The target is a kinase-like domain-containing protein from Gigasporaceae, possibly just one domain of it.

Target sequence: MLVLQFANGGNLRNYLQSKQKDGIYKNSWAEIIRISTEITNGLKYLHDRGTIHRDLHSKNILMNDDKALIADFGISKNELEMTVTGSNIAGMPAYIEPQCLINENGKRDRKSDIYSLGVLLWELTSGVPPFHNFGTLIIVIKISKNEREKVVPNTPTNYVNLYKKCWSTDPNNRPELKDVLFELKKLAEEETIEFITNEINNGPEQSPMNLM

Starting minibinder sequence: QDRDFSGFSRAELEERIKAAADDVSREGGQEVTVEVPPSATNKQMQEEANSLIRAARMLRYLARLQ

Structure prediction before any mutation:
Amino acid sequence: MLVLQFANGGNLRNYLQSKQKDGIYKNSWAEIIRISTEITNGLKYLHDRGTIHRDLHSKNILMNDDKALIADFGISKNELEMTVTGSNIAGMPAYIEPQCLINENGKRDRKSDIYSLGVLLWELTSGVPPFHNFGTLIIVIKISKNEREKVVPNTPTNYVNLYKKCWSTDPNNRPELKDVLFELKKLAEEETIEFITNEINNGPEQSPMNLM
Amino acid sequence: QDRDFSGFSRAELEERIKAAADDVSREGGQEVTVEVPPSATNKQMQEEANSLIRAARMLRYLARLQ
């Protein structure tokens, strides 16, 4: 069980927003690797104690003195909280692994959290929620067709490979958290880029879709 | 688990795609239509039907979280 600590920096969604200016997200690569490692360590701590989070996304990562801490274990039981957040959480369905939703028993396990981690790792490079230009229905259809977000240009290849493994449709292809941490350590030692930059597109309006 | 549509005629697949799209429309609260191009293969139509079935399941799951 994680004990919530006092958070003086808001949540990760707020932190990423603070790195945007004039439609451009920019962040230190060293900071992205550090935050990735802190989130992964937090998730590993939960999993080692038999706890599955079930609701991992950027608003559930607290920032305290620039340190990332996981909050709000599991899916909220408060329907009012979900309703309020649901109208303002762009991309929320994109954090939920599709394989878990397809199986009759709906059993979520540690691999379900690893899928959400993969989406978070991508979000750290983009600065925006997954599929932020689309509403829930369109996001669900995209995920159901195995569509994933686009690689942010110039993202180091081994980081891309890591988060793509994490968000594999087949849970058996998703890595264990010890392996994620190993790859993040290697990435921290590889001086590839100093900054990541993403030009934020406030793109197409949600509309009815012709799906073929 | 995806449904097995092997052996379905094109007409049967069109009916299943429309039924699945209607299910998505109900669960999503927004009209979804699928136009099947004449060039679509039976395999492509089977995948479309299953994608829509998965989408409806996901929408039902999300509704329960609310």

Every structure and binding outcome here is a computed prediction, with no affinity measurement behind it.

Each design is compared with the reference, the best binder so far, initially the starting sequence. Ala55, in the binder's second helix, rests against target Ile141. If A55W were built, would it beat the reference?

Prediction: Probably not; it would fall far short, with no reliable bound arrangement. Tryptophan is likely too bulky for a spot where the helix lies so close to the target.

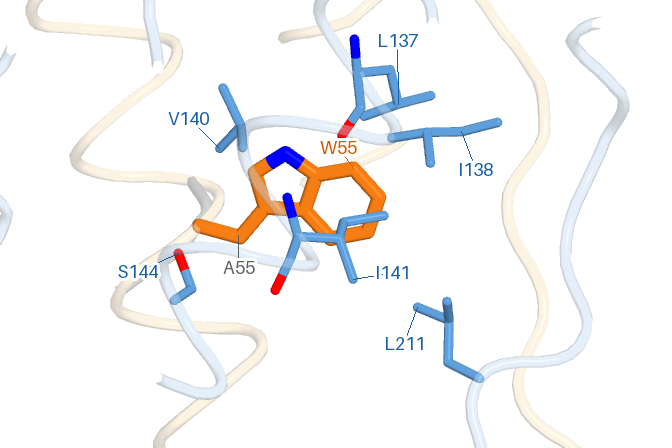
A55W laid onto the earlier pose near target Leu137, Ile141 and Ser144, with the old side chain gray, the new one orange and target residues blue. Here and below, any dashes link polar atoms that lie close in one sampled model; some don't hold up in repeat predictions, and the text doesn't count them.

Binder Ala40, in a loop, only grazes target Met212. Does A40V weaken or strengthen the association?

Prediction: It weakens it. Valine finds no lasting contact, while binder Glu35 loses its backbone hydrogen bond to target Asn210 and binder Pro37 leaves target Met212. The branched side chain may unsettle the loop.

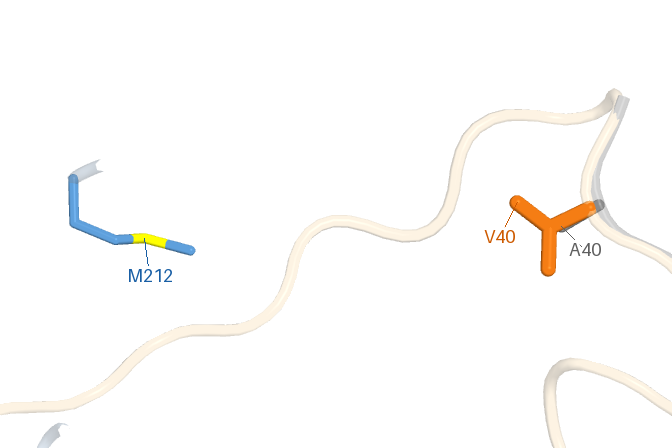
A40V beside target Met212.

Binder Glu48, in the second helix, forms a salt bridge with target Lys145 and touches target Met212. What happens to binding with E48Q?

Prediction: Binding drops sharply, and the complex cannot be modelled with confidence. Glutamine keeps roughly the same shape without the charge, suggesting that the salt bridge matters.

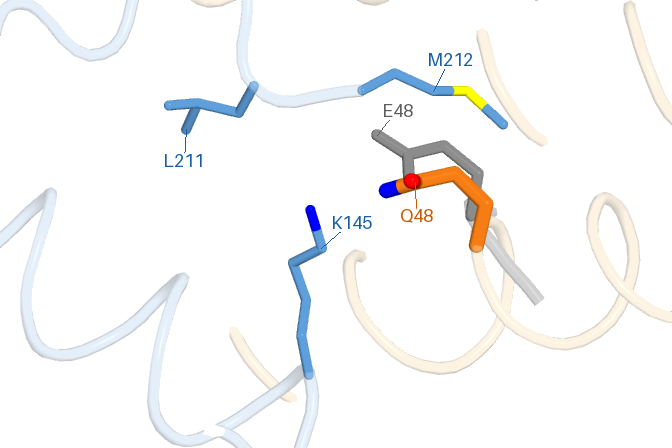
E48Q with target Lys145, Leu211 and Met212.

Met58, in the binder's second helix, lies against target Leu101 and Val140. Would M58E outperform the reference?

Prediction: Probably not; it would trail badly, with no dependable placement on the target. Burying a carboxylate among hydrophobic side chains likely costs hydration that nothing repays.

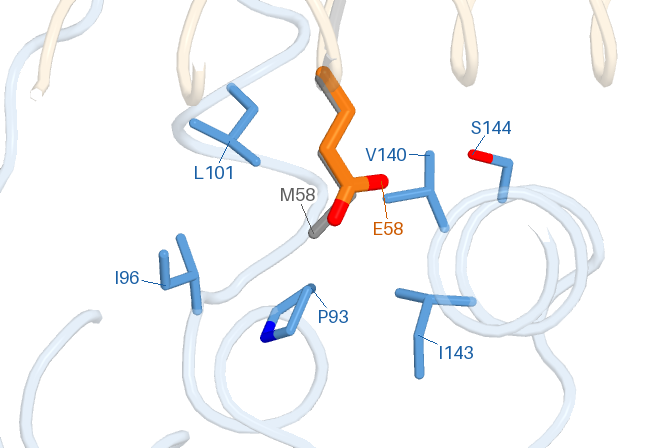
M58E laid onto the earlier pose near target Leu101, Val140 and Ile143.

On the same helix, binder Arg54 touches target Ile102 and Ser144 and hydrogen bonds to the latter's backbone. Does R54E loosen or tighten the association?

Prediction: It loosens it greatly, leaving the binding mode uncertain. Arginine can donate a hydrogen bond to a backbone carbonyl and glutamate cannot, which may be part of the cost.

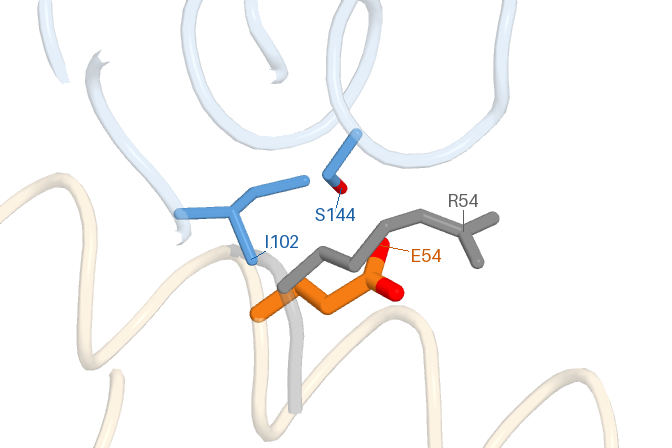
R54E with target Ile102 and Ser144.

Return to binder Glu48, which pairs with target Lys145 and touches Met212. How does binding respond to E48R?

Prediction: Binding decreases. Arginine still reaches target Met212 but puts a positive charge near Lys145, and binder Val36 loses contact with Met212. Losing the salt bridge is a plausible cause, though the contacts do not explain why arginine fares better than neutral glutamine.

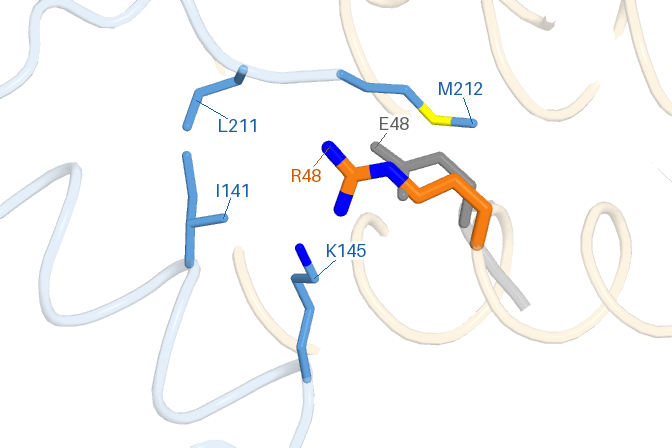
E48R with target Ile141, Lys145 and Met212.

Binder Arg54 spans target Ile102 and Ser144, bonding to the serine's backbone. Would R54A bind better than the reference?

Prediction: Probably not; it would fall short. Alanine keeps only the Ile102 contact, apparently lacking the reach and the donor needed for Ser144. Binder Val32 also leaves target Leu211, and binder Glu35 loses its hydrogen bond to target Asn210.

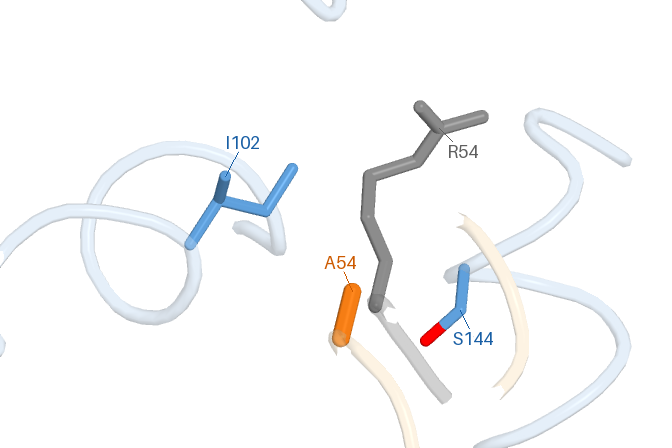
R54A with target Ile102 and Ser144.

Tyr61, further along the binder's second helix, touches target Leu101 and hydrogen bonds to target Arg108. Does Y61M weaken or strengthen the association?

Prediction: It strengthens it greatly, and this design becomes the reference. Methionine gives up the hydrogen bond, keeps Leu101 and adds target Glu104. Binder Met58 now also touches target Ile102 and Ser144, and binder Leu62 reaches Leu101. A slimmer, flexible side chain may let the helix settle more snugly.

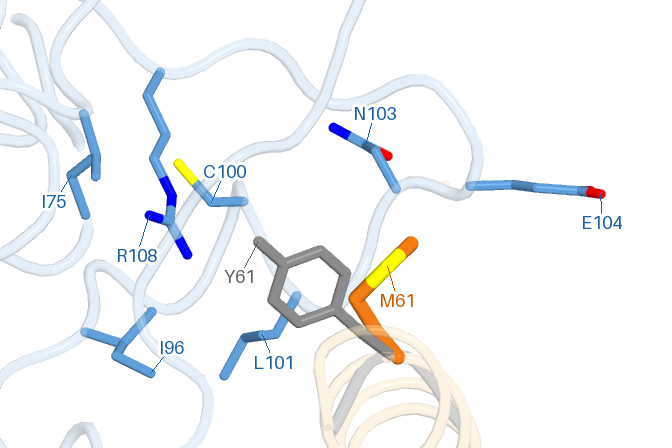
Y61M with target Leu101, Glu104 and Arg108.

Binder Ser51, also in that helix, touches target Lys145 and hydrogen bonds through its backbone to target Ser144. What does S51G do to binding?

Prediction: Binding decreases. The backbone bond survives, but the Lys145 contact disappears with the side chain. Glycine may also make the helix less stable.

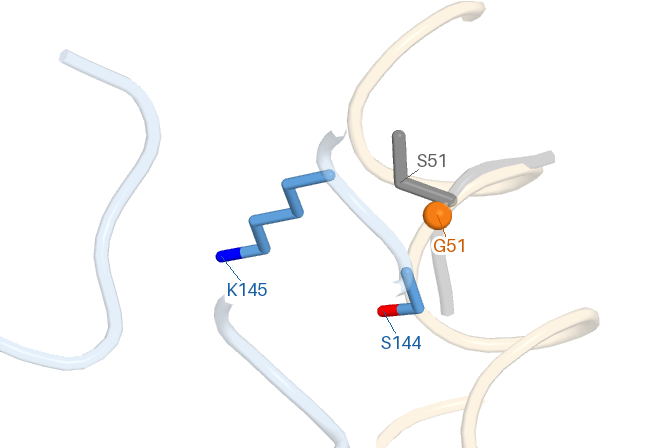
S51G with target Ser144 and Lys145.

Binder Met58 now nestles among target Leu101, Ile102, Val140, Ile143 and Ser144. Would an M58I design beat the reference?

Prediction: Probably not; it would bind less well. Isoleucine loses Ile143 while keeping the others, and binder Glu35 slips off target Asn210. Hydrophobicity alone seems insufficient here, with methionine's longer, unbranched chain reaching further.

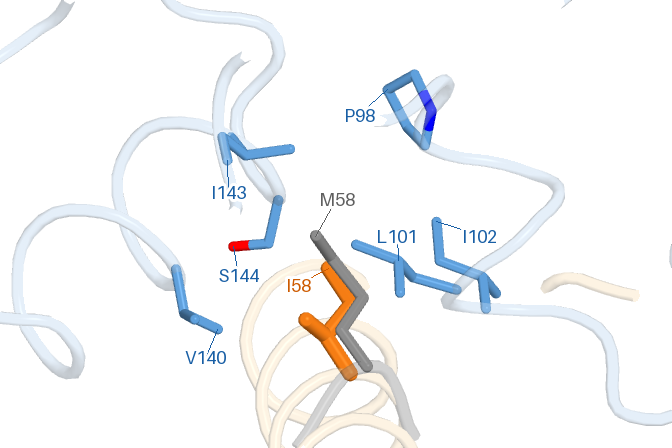
M58I with target Leu101, Val140 and Ile143.

Val36, in the binder's loop, leans on target Met212. Does V36I weaken or strengthen the association?

Prediction: It does neither, so the reference keeps valine. Isoleucine makes the same contact, and its extra carbon apparently adds nothing useful.

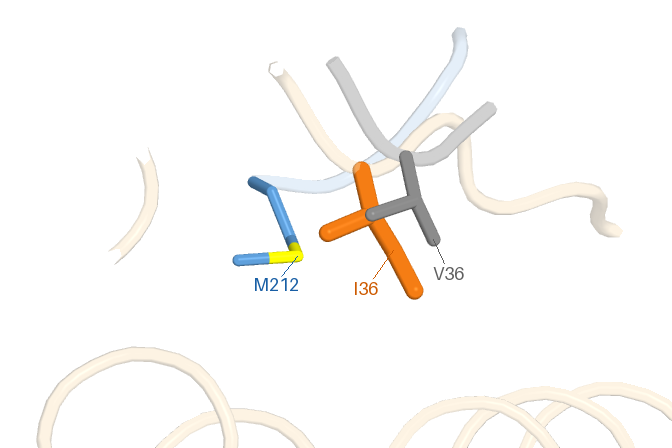
V36I beside target Met212.

Next door, binder Glu35 rests against target Asn210. Suppose we introduce E35D: what happens to binding?

Prediction: Binding increases, and the change joins Y61M in the reference. Aspartate hydrogen bonds to Asn210, and the backbones of binder Asp35 and Thr33 both bond to the backbone of target Leu211. The shorter side chain probably lets the two loops align, much like neighbouring strands.

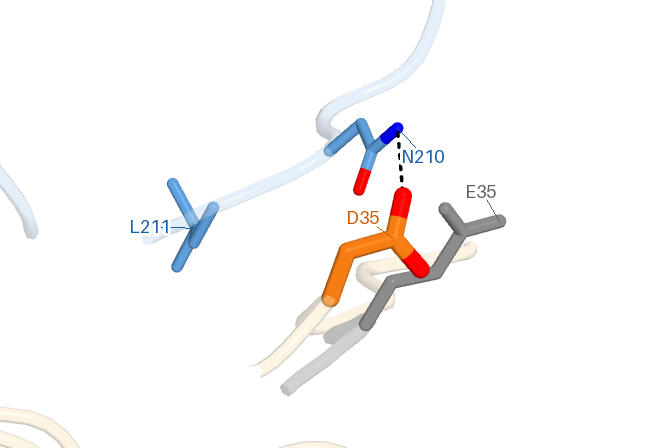
E35D with target Asn210 and Leu211.

Binder Arg54 still touches target Ile102 and Ser144, with its hydrogen bond to the serine's backbone. Would R54L improve on the reference?

Prediction: Probably not; it would fall far short. Leucine touches both residues but cannot make the bond, and binder Met58 loses target Ile102. Every replacement tried here lacks arginine's donor group, suggesting that it matters, although this does not explain why leucine costs more than alanine did.

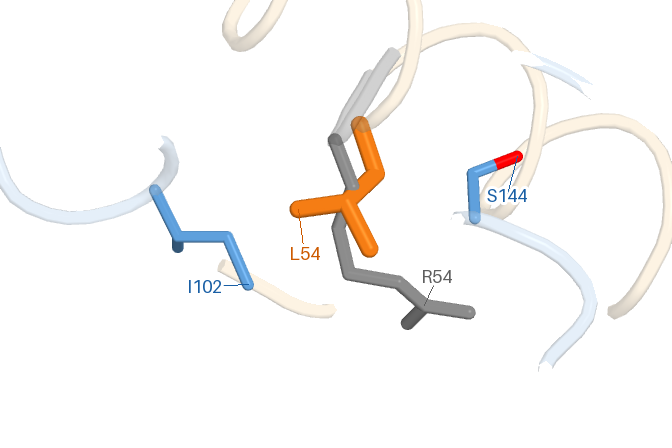
R54L with target Ile102 and Ser144.

With Asp35 in place, binder Met58 retains its contacts with target Leu101, Ile102, Val140, Ile143 and Ser144. Does M58I weaken or strengthen the association in this setting?

Prediction: It weakens it. Ile143 is again out of reach, while binder Val24 leaves target Ile141 and binder Val32 leaves target Leu137. The repeated loss supports the idea that methionine's length matters.

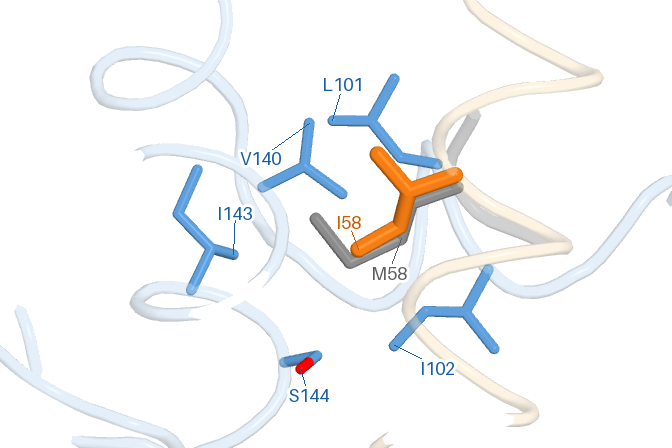
M58I with target Ile102, Ile143 and Ser144.

Binder Glu48 continues to pair with target Lys145 and touch Met212. What happens to binding with E48I?

Prediction: Binding falls steeply. Isoleucine keeps Met212, but the salt bridge goes and the binder shifts. Its Val24 and Val32 lose target Ile141 and Leu211 respectively, and its Thr33 loses a backbone bond to target Met209. The charge pair likely helps hold the whole binder in position.

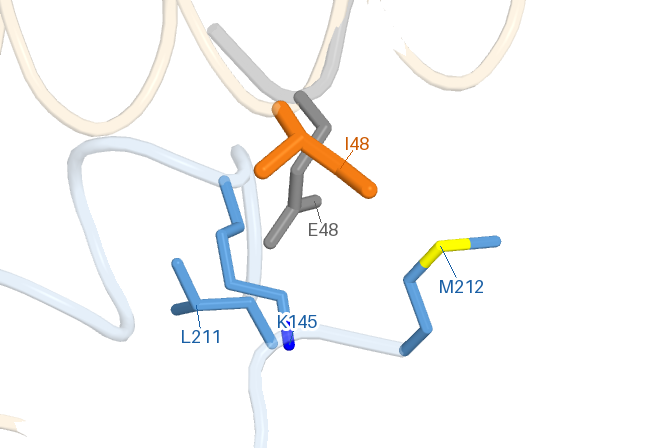
E48I with target Lys145, Leu211 and Met212.

In the loop, binder Asp35 hydrogen bonds to target Asn210 and, backbone to backbone, to Leu211. Would D35N beat the reference?

Prediction: Probably not; it would lag behind. Asparagine loses both bonds and merely brushes target Asn210, Leu211 and Met212, although binder Thr33 gains a bond to Asn210. Since glutamate also ranks below aspartate, the site seems to favor a carboxylate on a short side chain.

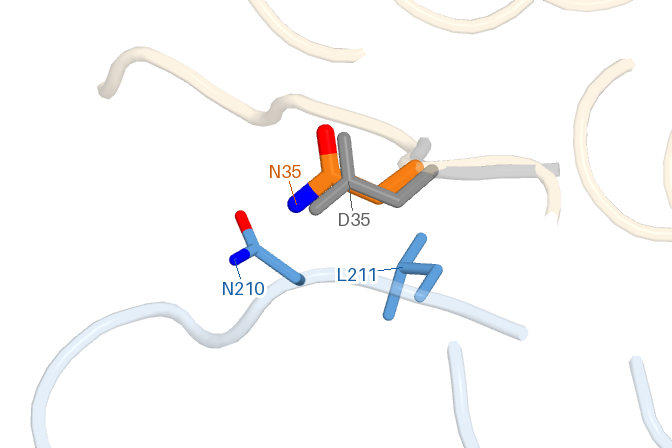
D35N with target Asn210 and Leu211.

Gly28, in the binder's first helix, makes only glancing contact with target Leu137. Does G28D loosen or tighten the association?

Prediction: It loosens it greatly. Aspartate presses against Leu137, while binder Val24 loses target Ile141 and binder Thr33 and Asp35 lose hydrogen bonds to target Met209 and Asn210 respectively. A charge sits poorly against leucine, and glycine's flexibility may be needed to lead into the loop.

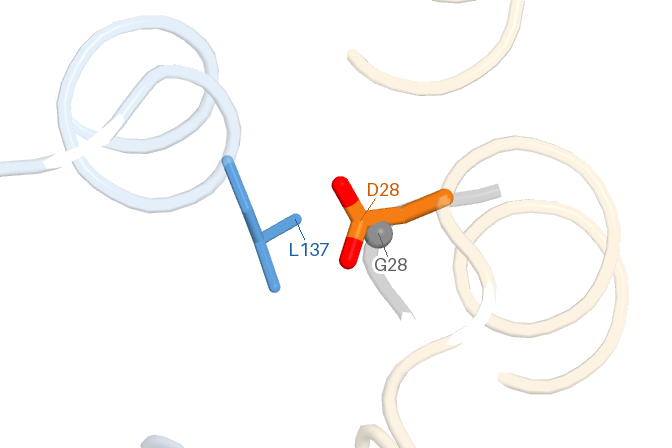
G28D beside target Leu137.

The best design overall carries Y61M and E35D. It is predicted to bind far better than the starting binder, with a confidently modelled interface.

Final sequence: QDRDFSGFSRAELEERIKAAADDVSREGGQEVTVDVPPSATNKQMQEEANSLIRAARMLRMLARLQ

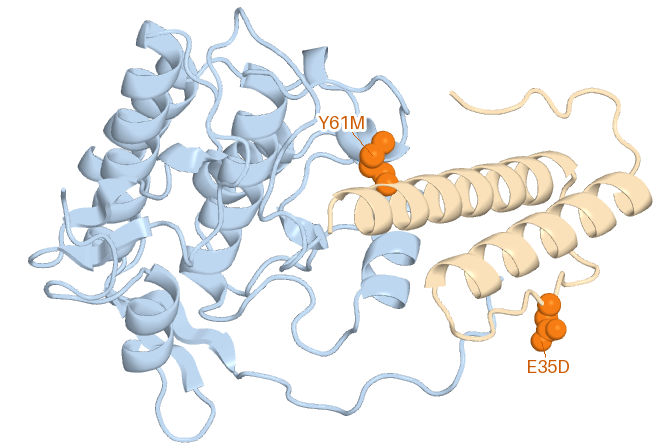
The whole final complex, with the target pale blue, the binder pale orange and the side chains that differ from the start as orange spheres.

The predictions favor a binder whose second helix covers the target's hydrophobic patch around Leu101, Ile102, Leu137, Val140, Ile141 and Ile143. Flexible methionines suit binder positions 58 and 61, supported by Leu59 and Leu62, while small Ala55 fits against target Ile141.

Around that patch, they favor specific polar partners: binder Glu48 for target Lys145, and binder Arg54 and Ser51 for the region around target Ser144. Binder Arg64 also pairs with target Glu104 in the final model, though it is never varied. The binder's loop from Val32 to Pro37 follows target Met209 to Met212, with backbone bonds from Thr33, aspartate preferred at 35, and either valine or isoleucine at 36.

The predictions disfavor tryptophan at binder position 55, valine at 40, glycine at 51, aspartate at 28, and a charged or branched residue at 58. They also argue against giving up the carboxylate at 35 or 48 or the arginine at 54, even for a side chain of similar shape or one that keeps the same packing.